Substitutions in a minibinder against a bacterial BFN domain

The surface covered by the binder had two main parts: a set of largely hydrophobic strands, and a stretch of helices and loops toward the C-terminus, where aromatic side chains lay among charged ones. It belonged to a bacterial BFN domain-containing protein, and the binder was a three-helix miniprotein of 70 residues. All structures and effects on binding described here were computed, and none was measured.

Target sequence: MRILGLIFDPNLNTTVVVLLDPERERVLPIWIGPMEGNAIAIGMEKVATPRPMTHDLMKNFLEQFHVTVSKVVVTDLTDDTFYASVYLGVDGKELALDARPSDAIALAVRMEAPIYCAERVMEAAAELGLLKQRSDFSESEDMKRWLENLNPDDFGKYKM

Starting binder: SLERYRRLLAFLEANPADERKIKNAARFLMPLLRHFLAFPDGPNAEEWEEAIRIALRNFIEVVPEYRASQ

A model of the two together, with the target as the first chain:
Amino acid sequence: MRILGLIFDPNLNTTVVVLLDPERERVLPIWIGPMEGNAIAIGMEKVATPRPMTHDLMKNFLEQFHVTVSKVVVTDLTDDTFYASVYLGVDGKELALDARPSDAIALAVRMEAPIYCAERVMEAAAELGLLKQRSDFSESEDMKRWLENLNPDDFGKYKM
Amino acid sequence: SLERYRRLLAFLEANPADERKIKNAARFLMPLLRHFLAFPDGPNAEEWEEAIRIALRNFIEVVPEYRASQ
């Protein structure tokens, strides 16, 4: 997956990290705090800061000990909470560290490490209605016809 | 096609869902629509529109699934 971008929502004081996998036509939203979003944005834009941020210090620390970041994986979605792991290369061995998705992604952009998402996360997100599990829906004309026929009753039929 | 997205966003804002899956699908789709409508010629606009199409495809499937469960 690739970071498409960040959407800040000032009304909810949250940031949405949008991950895109165009080859599999999948997109994943991850809601994080605005400061965590800012840390990711700084890393993506390679913005110079007056003082090293925490994730820049973490990068420098890993580099001083010759530790690589081979990948970051969004590993689980449980109770509406996303989990991630940072995979480290140390002396030819691989270690997995538990991390918040925001921190794992912030480090991944600085270390230029690939971002993956476990299939069980995609399955859990689908059960929550965040993404589809199946697609028989044709894109162009069927989507246009559906948009022309929107019905409020589809949204709140069971009020009891 | 911008007009279609504007109508969809206005519809979603006027008709908040009370079903969990529909609410979750809208929770993702609406920020995407707002972002794209604010920056339709911005960086990566084609990829943002692709993200909207993927999210909308999901939303459409969630609505029929909800009705079928009635």

At the start, the binder's second and third helices lay across the target's strands, while its first helix and part of its third met the region around target Trp146 and Phe155. Each candidate was made from the best design so far, the template, and compared with it. Substitutions always refer to the binder.

1. R27V+R67H+S69W was expected to be a much weaker binder. No reliable complex emerged, so its contacts were unknown. Arg27, in helix 2, had rested against target Trp31, while positions 67 and 69 had no regular partner. Valine may have been too short to replace arginine along that ring, but the substitutions could not be separated.

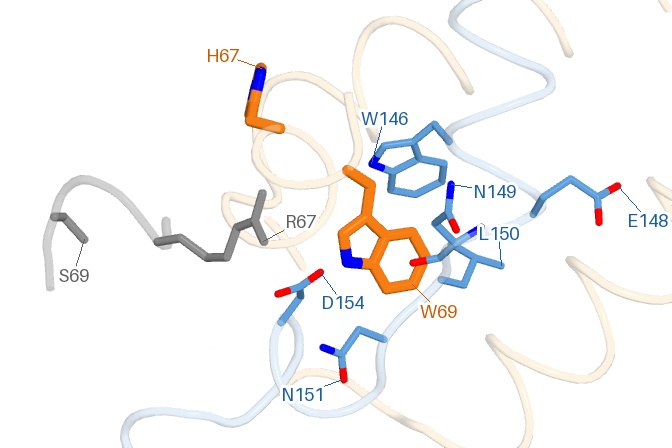
S69W and R67H, overlaid on the earlier pose near target Trp146, Leu150 and Asp154, with old side chains gray, new ones orange and target residues blue. Throughout, dashed lines are the polar contacts of just the one model drawn; a bond that most other predictions lack is treated as absent in the text.

2. With I60W+R67K, predicted binding was about unchanged. In helix 3, Trp60 kept isoleucine's contacts with target Met143 and Trp146 and exchanged Phe137 for Asp142, while Lys67 stayed uninvolved. Binder Asn58 lost a hydrogen bond to the backbone of target Leu130. There seemed to be room for a larger ring, without any net benefit.

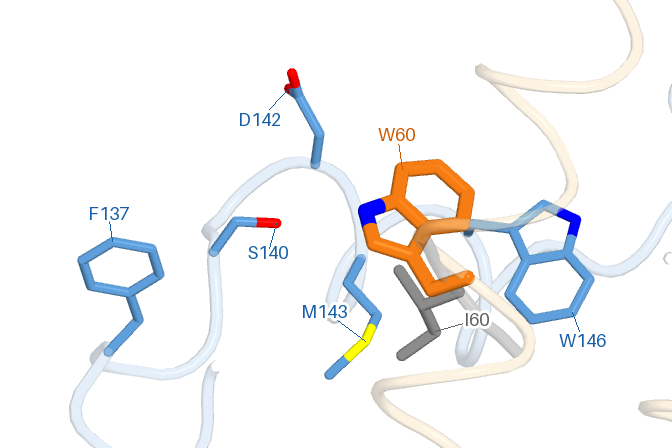
I60W beside target Phe137, Asp142, Met143 and Trp146.

3. P31A+E50L+E65D was expected to be a stronger binder and became the template. Glu50 had only grazed target Pro22, whereas leucine settled against it, a sensible pairing of nonpolar groups. Ala31 eased away from target Ile7, though replacing proline may have steadied helix 2, and Asp65 found no partner. As the binder moved, its Glu47 reached target Leu20 and its Arg4 left target Lys144, a like charge. Any of these could have contributed.

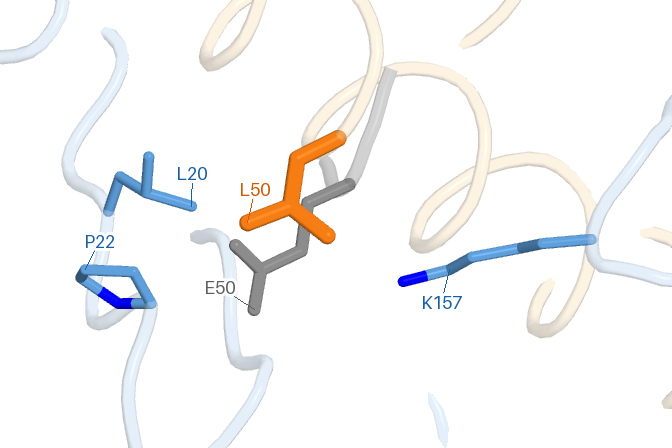
E50L with target Leu20, Pro22 and Lys157.

4. A weaker binder was expected from L8V+F11L+A31R. In helix 1, Leu8 had touched target Trp146 and Phe155, but valine met Leu150 instead, and Leu11 lost phenylalanine's hold on that same leucine. Arg31 reached target Ile7 and Val16 and hydrogen-bonded to Thr14, while binder Arg57 lost its salt bridge to target Glu139. Shrinking the hydrophobic face of helix 1 may have outweighed the additions.

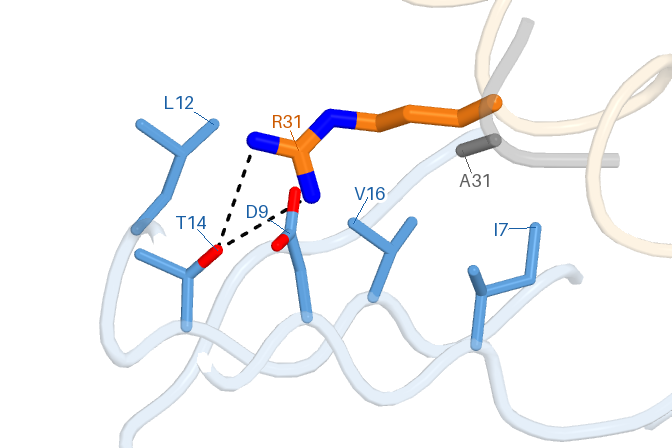
A31R among target Ile7, Thr14 and Val16.

5. K21A+I60F gave what was expected to be a far weaker binder, with no dependable placement on the target. Lys21, in helix 2, had lain along target Glu127 and Gly129, and Ile60 against Asp142, Met143 and Trp146. Since position 60 had earlier accepted tryptophan, losing the long lysine was a reasonable suspect, though phenylalanine could have fitted differently.

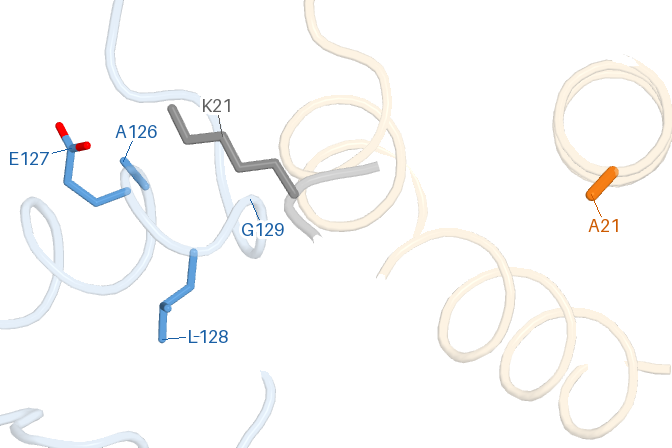
K21A, overlaid on the earlier pose beside target Ala126, Glu127, Leu128 and Gly129.

6. For L8T+P64R the expectation was a stronger binder, and both substitutions were carried forward. Thr8 met target Leu147 in place of Trp146 and Phe155. Pro64 had lacked a partner, but arginine lay against target Phe137, and removing proline may also have suited helix 3. In the adjusted pose, binder Phe11 gained target Asn151, Arg4 returned to target Lys144, and Arg57 lost target Glu139.

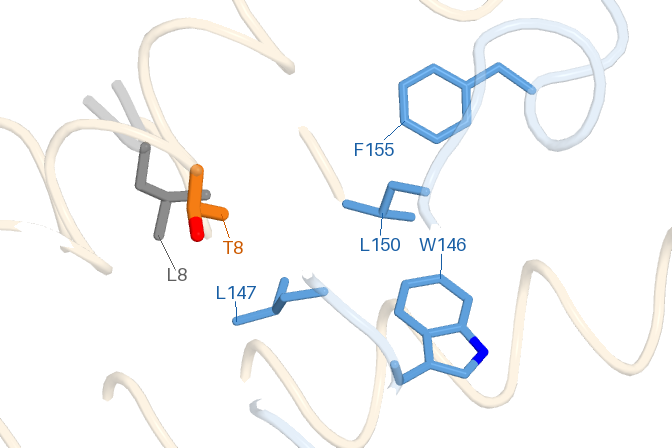
L8T near target Trp146, Leu147, Leu150 and Phe155.

7. N15H+I22V+R67Y was expected to bind more weakly. His15, in the loop after helix 1, lost asparagine's contacts with target Pro152 and Phe155, and Val22 also let go of Phe155. Arg67 had by now formed a salt bridge with target Asp154, while the uncharged tyrosine turned toward Ser138, Glu139 and Met143. A new bridge from binder Glu61 to target Lys132 apparently did not make up for this loosening.

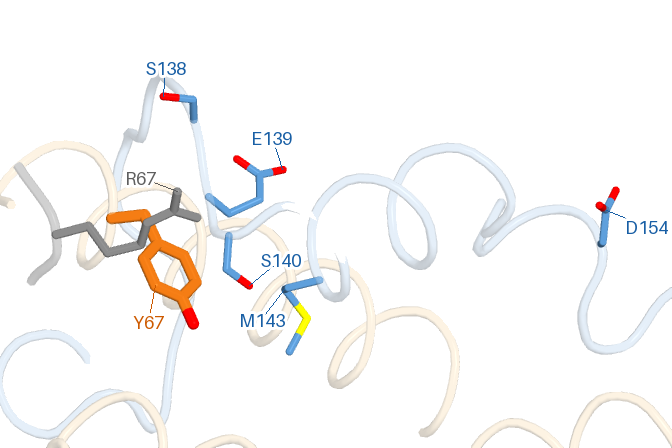
R67Y with target Ser138, Glu139, Met143 and Asp154.

8. The prediction for F28E+A31R+R57W was a much weaker binder, whose position could not be established. Phe28 had covered target Val18, Val27 and Pro29, a nonpolar patch ill suited to glutamate. Arg57 had made a salt bridge to target Glu25, which tryptophan could not supply, and a hydrogen bond to Ser135. Either loss seemed sufficient, and Arg31 added bulk near target Ile7.

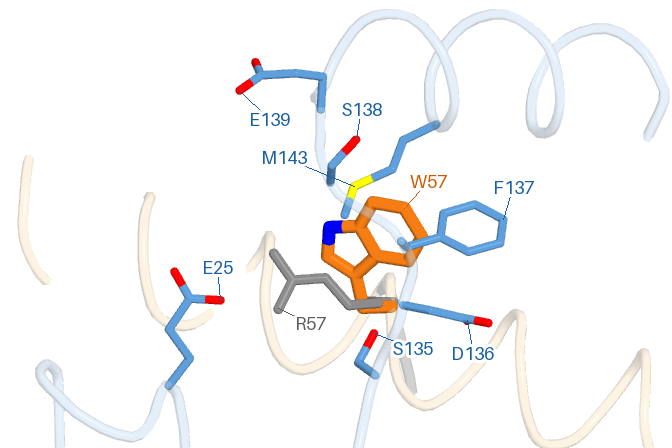
R57W, overlaid on the earlier pose near target Glu25, Ser135 and Met143.

9. K21Y+L56F+Y66E was also expected to be a weaker binder. Tyr21 kept lysine's neighbors, target Glu127, Leu128 and Gly129, but without the positive charge. Phe56 retained target Met143 and traded Leu147 for Trp146, and binder Thr8 lost Leu147 too. Glu66 gave up tyrosine's contact with target Gly156. The cost may have been spread among these changes.

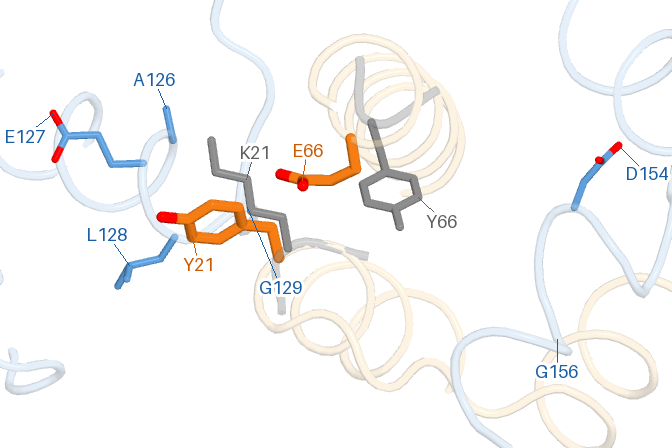
K21Y and Y66E with target Glu127, Leu128, Gly129, Asp154 and Gly156.

10. A far weaker binder was predicted for L50I+F59K, and the model offered no trustworthy arrangement. Leu50 had touched target Leu20 and Pro22, and Phe59 had met target Phe155. Putting a charge into that aromatic contact looked more disruptive than exchanging leucine for its isomer, although neither was tested alone.

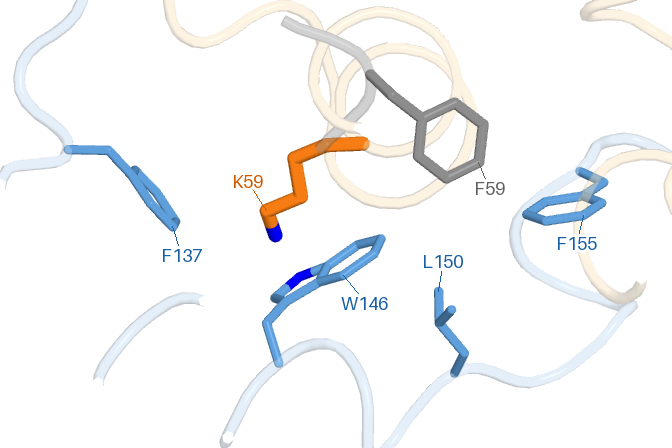
F59K, overlaid on the earlier pose among target Phe137, Trp146, Leu150 and Phe155.

11. A38G+Y66W was expected to bind about as well as the template. Position 38, in helix 2, stayed clear of the target. Trp66 kept the contact with target Gly156 and added Tyr158, so this edge of the interface seemed to accept either ring.

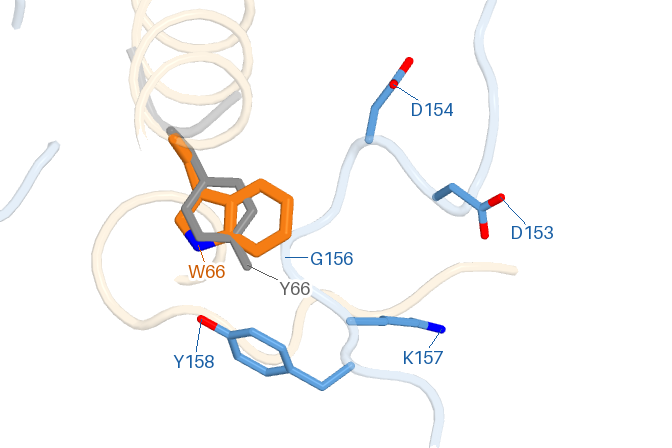
Y66W beside target Gly156, Lys157 and Tyr158.

12. P16M+K21Y+N58D was expected to be a weaker binder. It docked differently, with Met16 against target Met143 and Tyr21 against target Phe137, away from lysine's old neighbors. Asn58 had hydrogen-bonded to the backbone of target Gly129 and Lys132, whereas aspartate merely brushed Val27. Aspartate lacks the amide's hydrogen-bond donor, which may have released the binder, since Tyr21 had not relocated it in candidate 9.

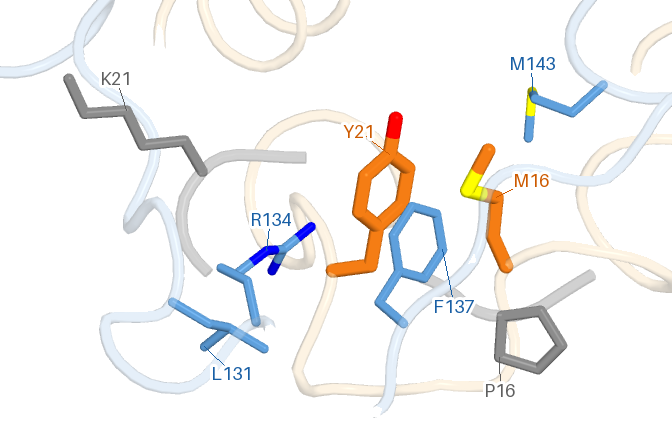
K21Y and P16M, with the old binder overlaid on the new pose, near target Leu131, Arg134, Phe137 and Met143.

13. With A25H+E61K, the design was expected to be a much weaker binder, and no credible complex was found. Ala25 had sat just within reach of target Gly129, perhaps leaving no room for histidine. Glu61 had touched target Lys132 and Ser135, close to Asp136. Reversing its charge could have relieved repulsion from the aspartate while creating it with the lysine, so the cause remained open.

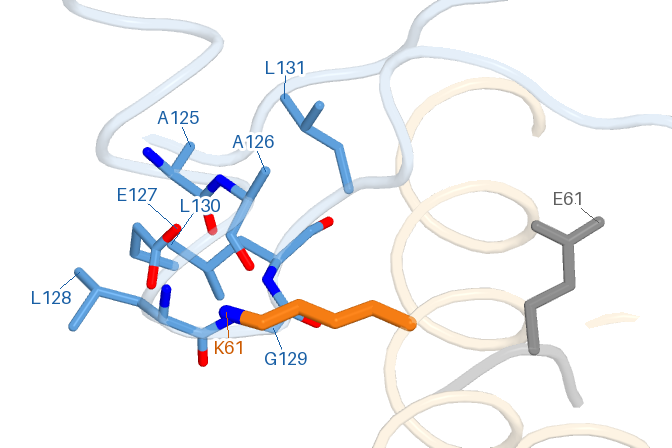
E61K, overlaid on the earlier pose, with the target stretch from Ala125 to Leu131.

14. I22V+L56M left expected binding essentially where it was. Val22 still touched target Phe155, and Met56 kept leucine's partners, target Met143 and Leu147, although binder Thr8 slipped off Leu147. Both substitutions preserved nonpolar character. The result suggested that valine alone had not caused the decline in candidate 7.

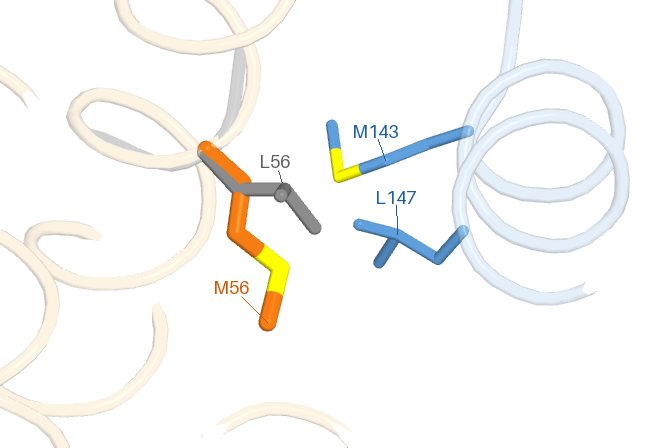
L56M against target Met143 and Leu147.

15. T8L+E19D was expected to be neither a stronger nor a weaker binder. The restored Leu8 met target Leu147 just as threonine had, and Asp19, in the loop, lost only a faint contact with target Phe155. This pointed to Arg64 as the likelier source of the gain in candidate 6, without proving it.

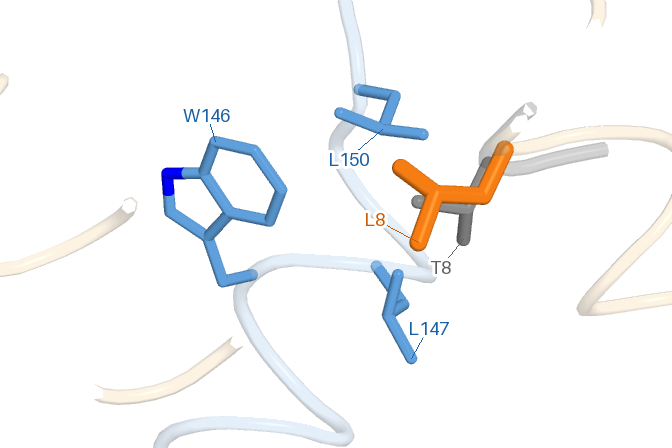
T8L near target Trp146, Leu147 and Leu150.

16. The expectation for F28Y+L50F was a much weaker binder. Tyr28 kept target Val27 and Pro29 but lost Val18, perhaps because its hydroxyl was unwelcome on that nonpolar patch. Phe50 retained target Leu20 and Pro22 and added Glu25, while binder Ile54 lost target Arg26, so crowding at position 50 was also possible.

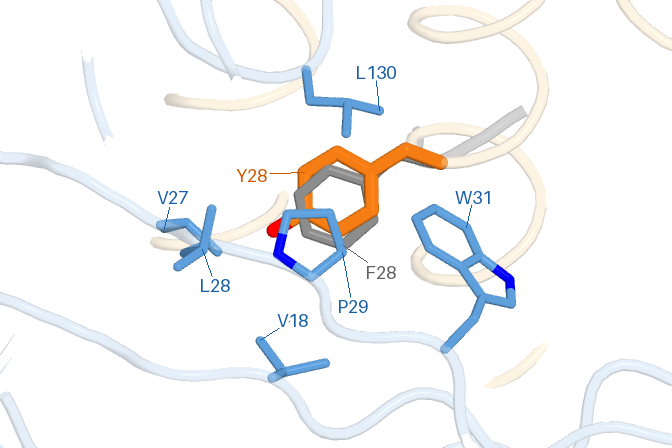
F28Y with target Val18, Val27, Pro29 and Trp31.

17. E19S+F28Y+R64K was likewise expected to be a far weaker binder. Ser19 gave up a marginal contact with target Phe155, and Lys64 stayed against target Phe137. Tyr28 again lost target Val18. The same loss, with different accompanying substitutions, strengthened the inference that the hydroxyl was responsible.

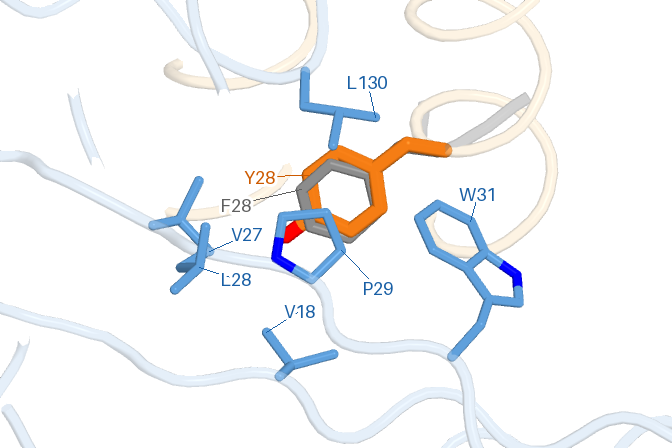
F28Y beside target Val18, Val27, Pro29 and Leu130.

18. E19Q+N24Q+W48I was predicted to bind much more weakly. Trp48, in helix 3, had spanned target Leu4, Gly5, Ile7 and Val18, and isoleucine reached only Ile7. The longer Gln24 lost asparagine's hydrogen bond to the backbone of target Leu128, and Gln19 had no partner. The binder moved and gained a salt bridge from its Arg34 to target Asp9, apparently poor compensation for those losses.

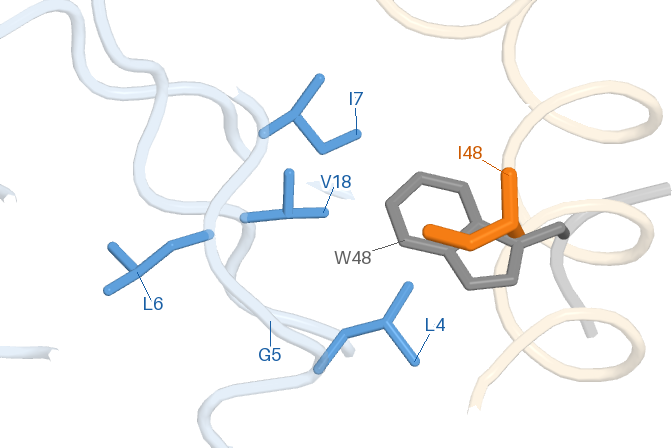
W48I over target Leu4, Gly5, Ile7 and Val18.

19. From N24E+W48F+A51N, a much weaker binder was expected, and its docking remained unresolved. Glu24 could not donate a side-chain hydrogen bond to target Leu128, and Phe48 offered a smaller ring than tryptophan. Asn51 placed a larger, polar group where alanine had skimmed target Leu4 and Val27. Each was a plausible cause.

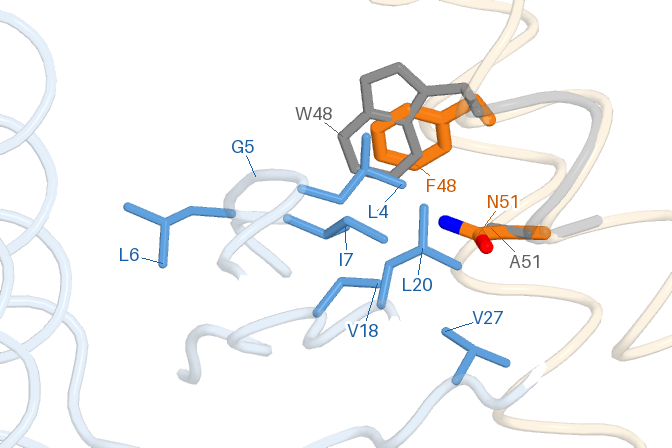
W48F and A51N, overlaid on the earlier pose near target Leu4, Ile7, Val18 and Val27.

The best design was candidate 6, carrying L8T+P31A+E50L+P64R+E65D. It was expected to be a much stronger binder than the starting design, and its interface was modelled with confidence.

Final binder: SLERYRRTLAFLEANPADERKIKNAARFLMALLRHFLAFPDGPNAEEWELAIRIALRNFIEVVRDYRASQ

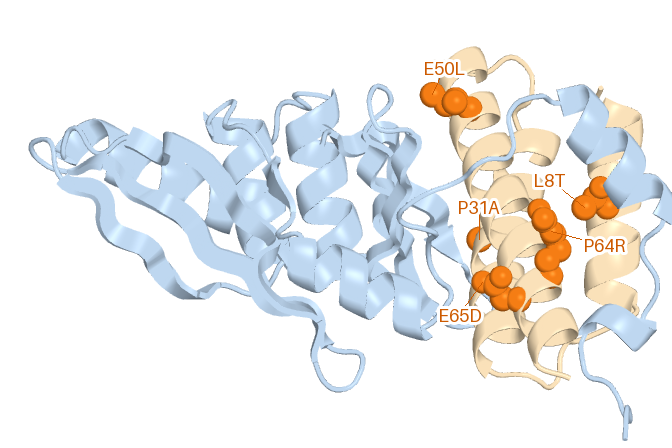
The final complex, with the target pale blue, the binder pale orange and side chains differing from the start as orange spheres.

Taken together, the predictions favored nonpolar cover for the target's strands: binder Phe28 over target Val18, Val27 and Pro29, Trp48 over target Leu4, Gly5, Ile7 and Val18, and Leu50 beside target Leu20 and Pro22. Near the target's C-terminus, they favored binder Phe11 and Phe59 against Phe155, with aliphatic support from position 22, and hydrophobic residues at 56 and 60 against target Met143.

The favored polar residues were specific. Binder Asn24 and Asn58 bonded to the target backbone between Leu128 and Lys132, with Lys21 alongside. Binder Arg57, Asp65 and Arg67 paired with target Glu25, Lys132 and Asp154, respectively, and Arg64 lay against target Phe137.

Because substitutions always came in groups, the cautions were inferences too. The predictions argued most consistently against a hydroxyl or charge at binder position 28, a smaller side chain at 48, and replacing Asn24. They also discouraged a charge at 59, an acid at 58, and enlarging the alanines at 25 and 51, while leaving more freedom for similar side chains at 22, 56 and 66.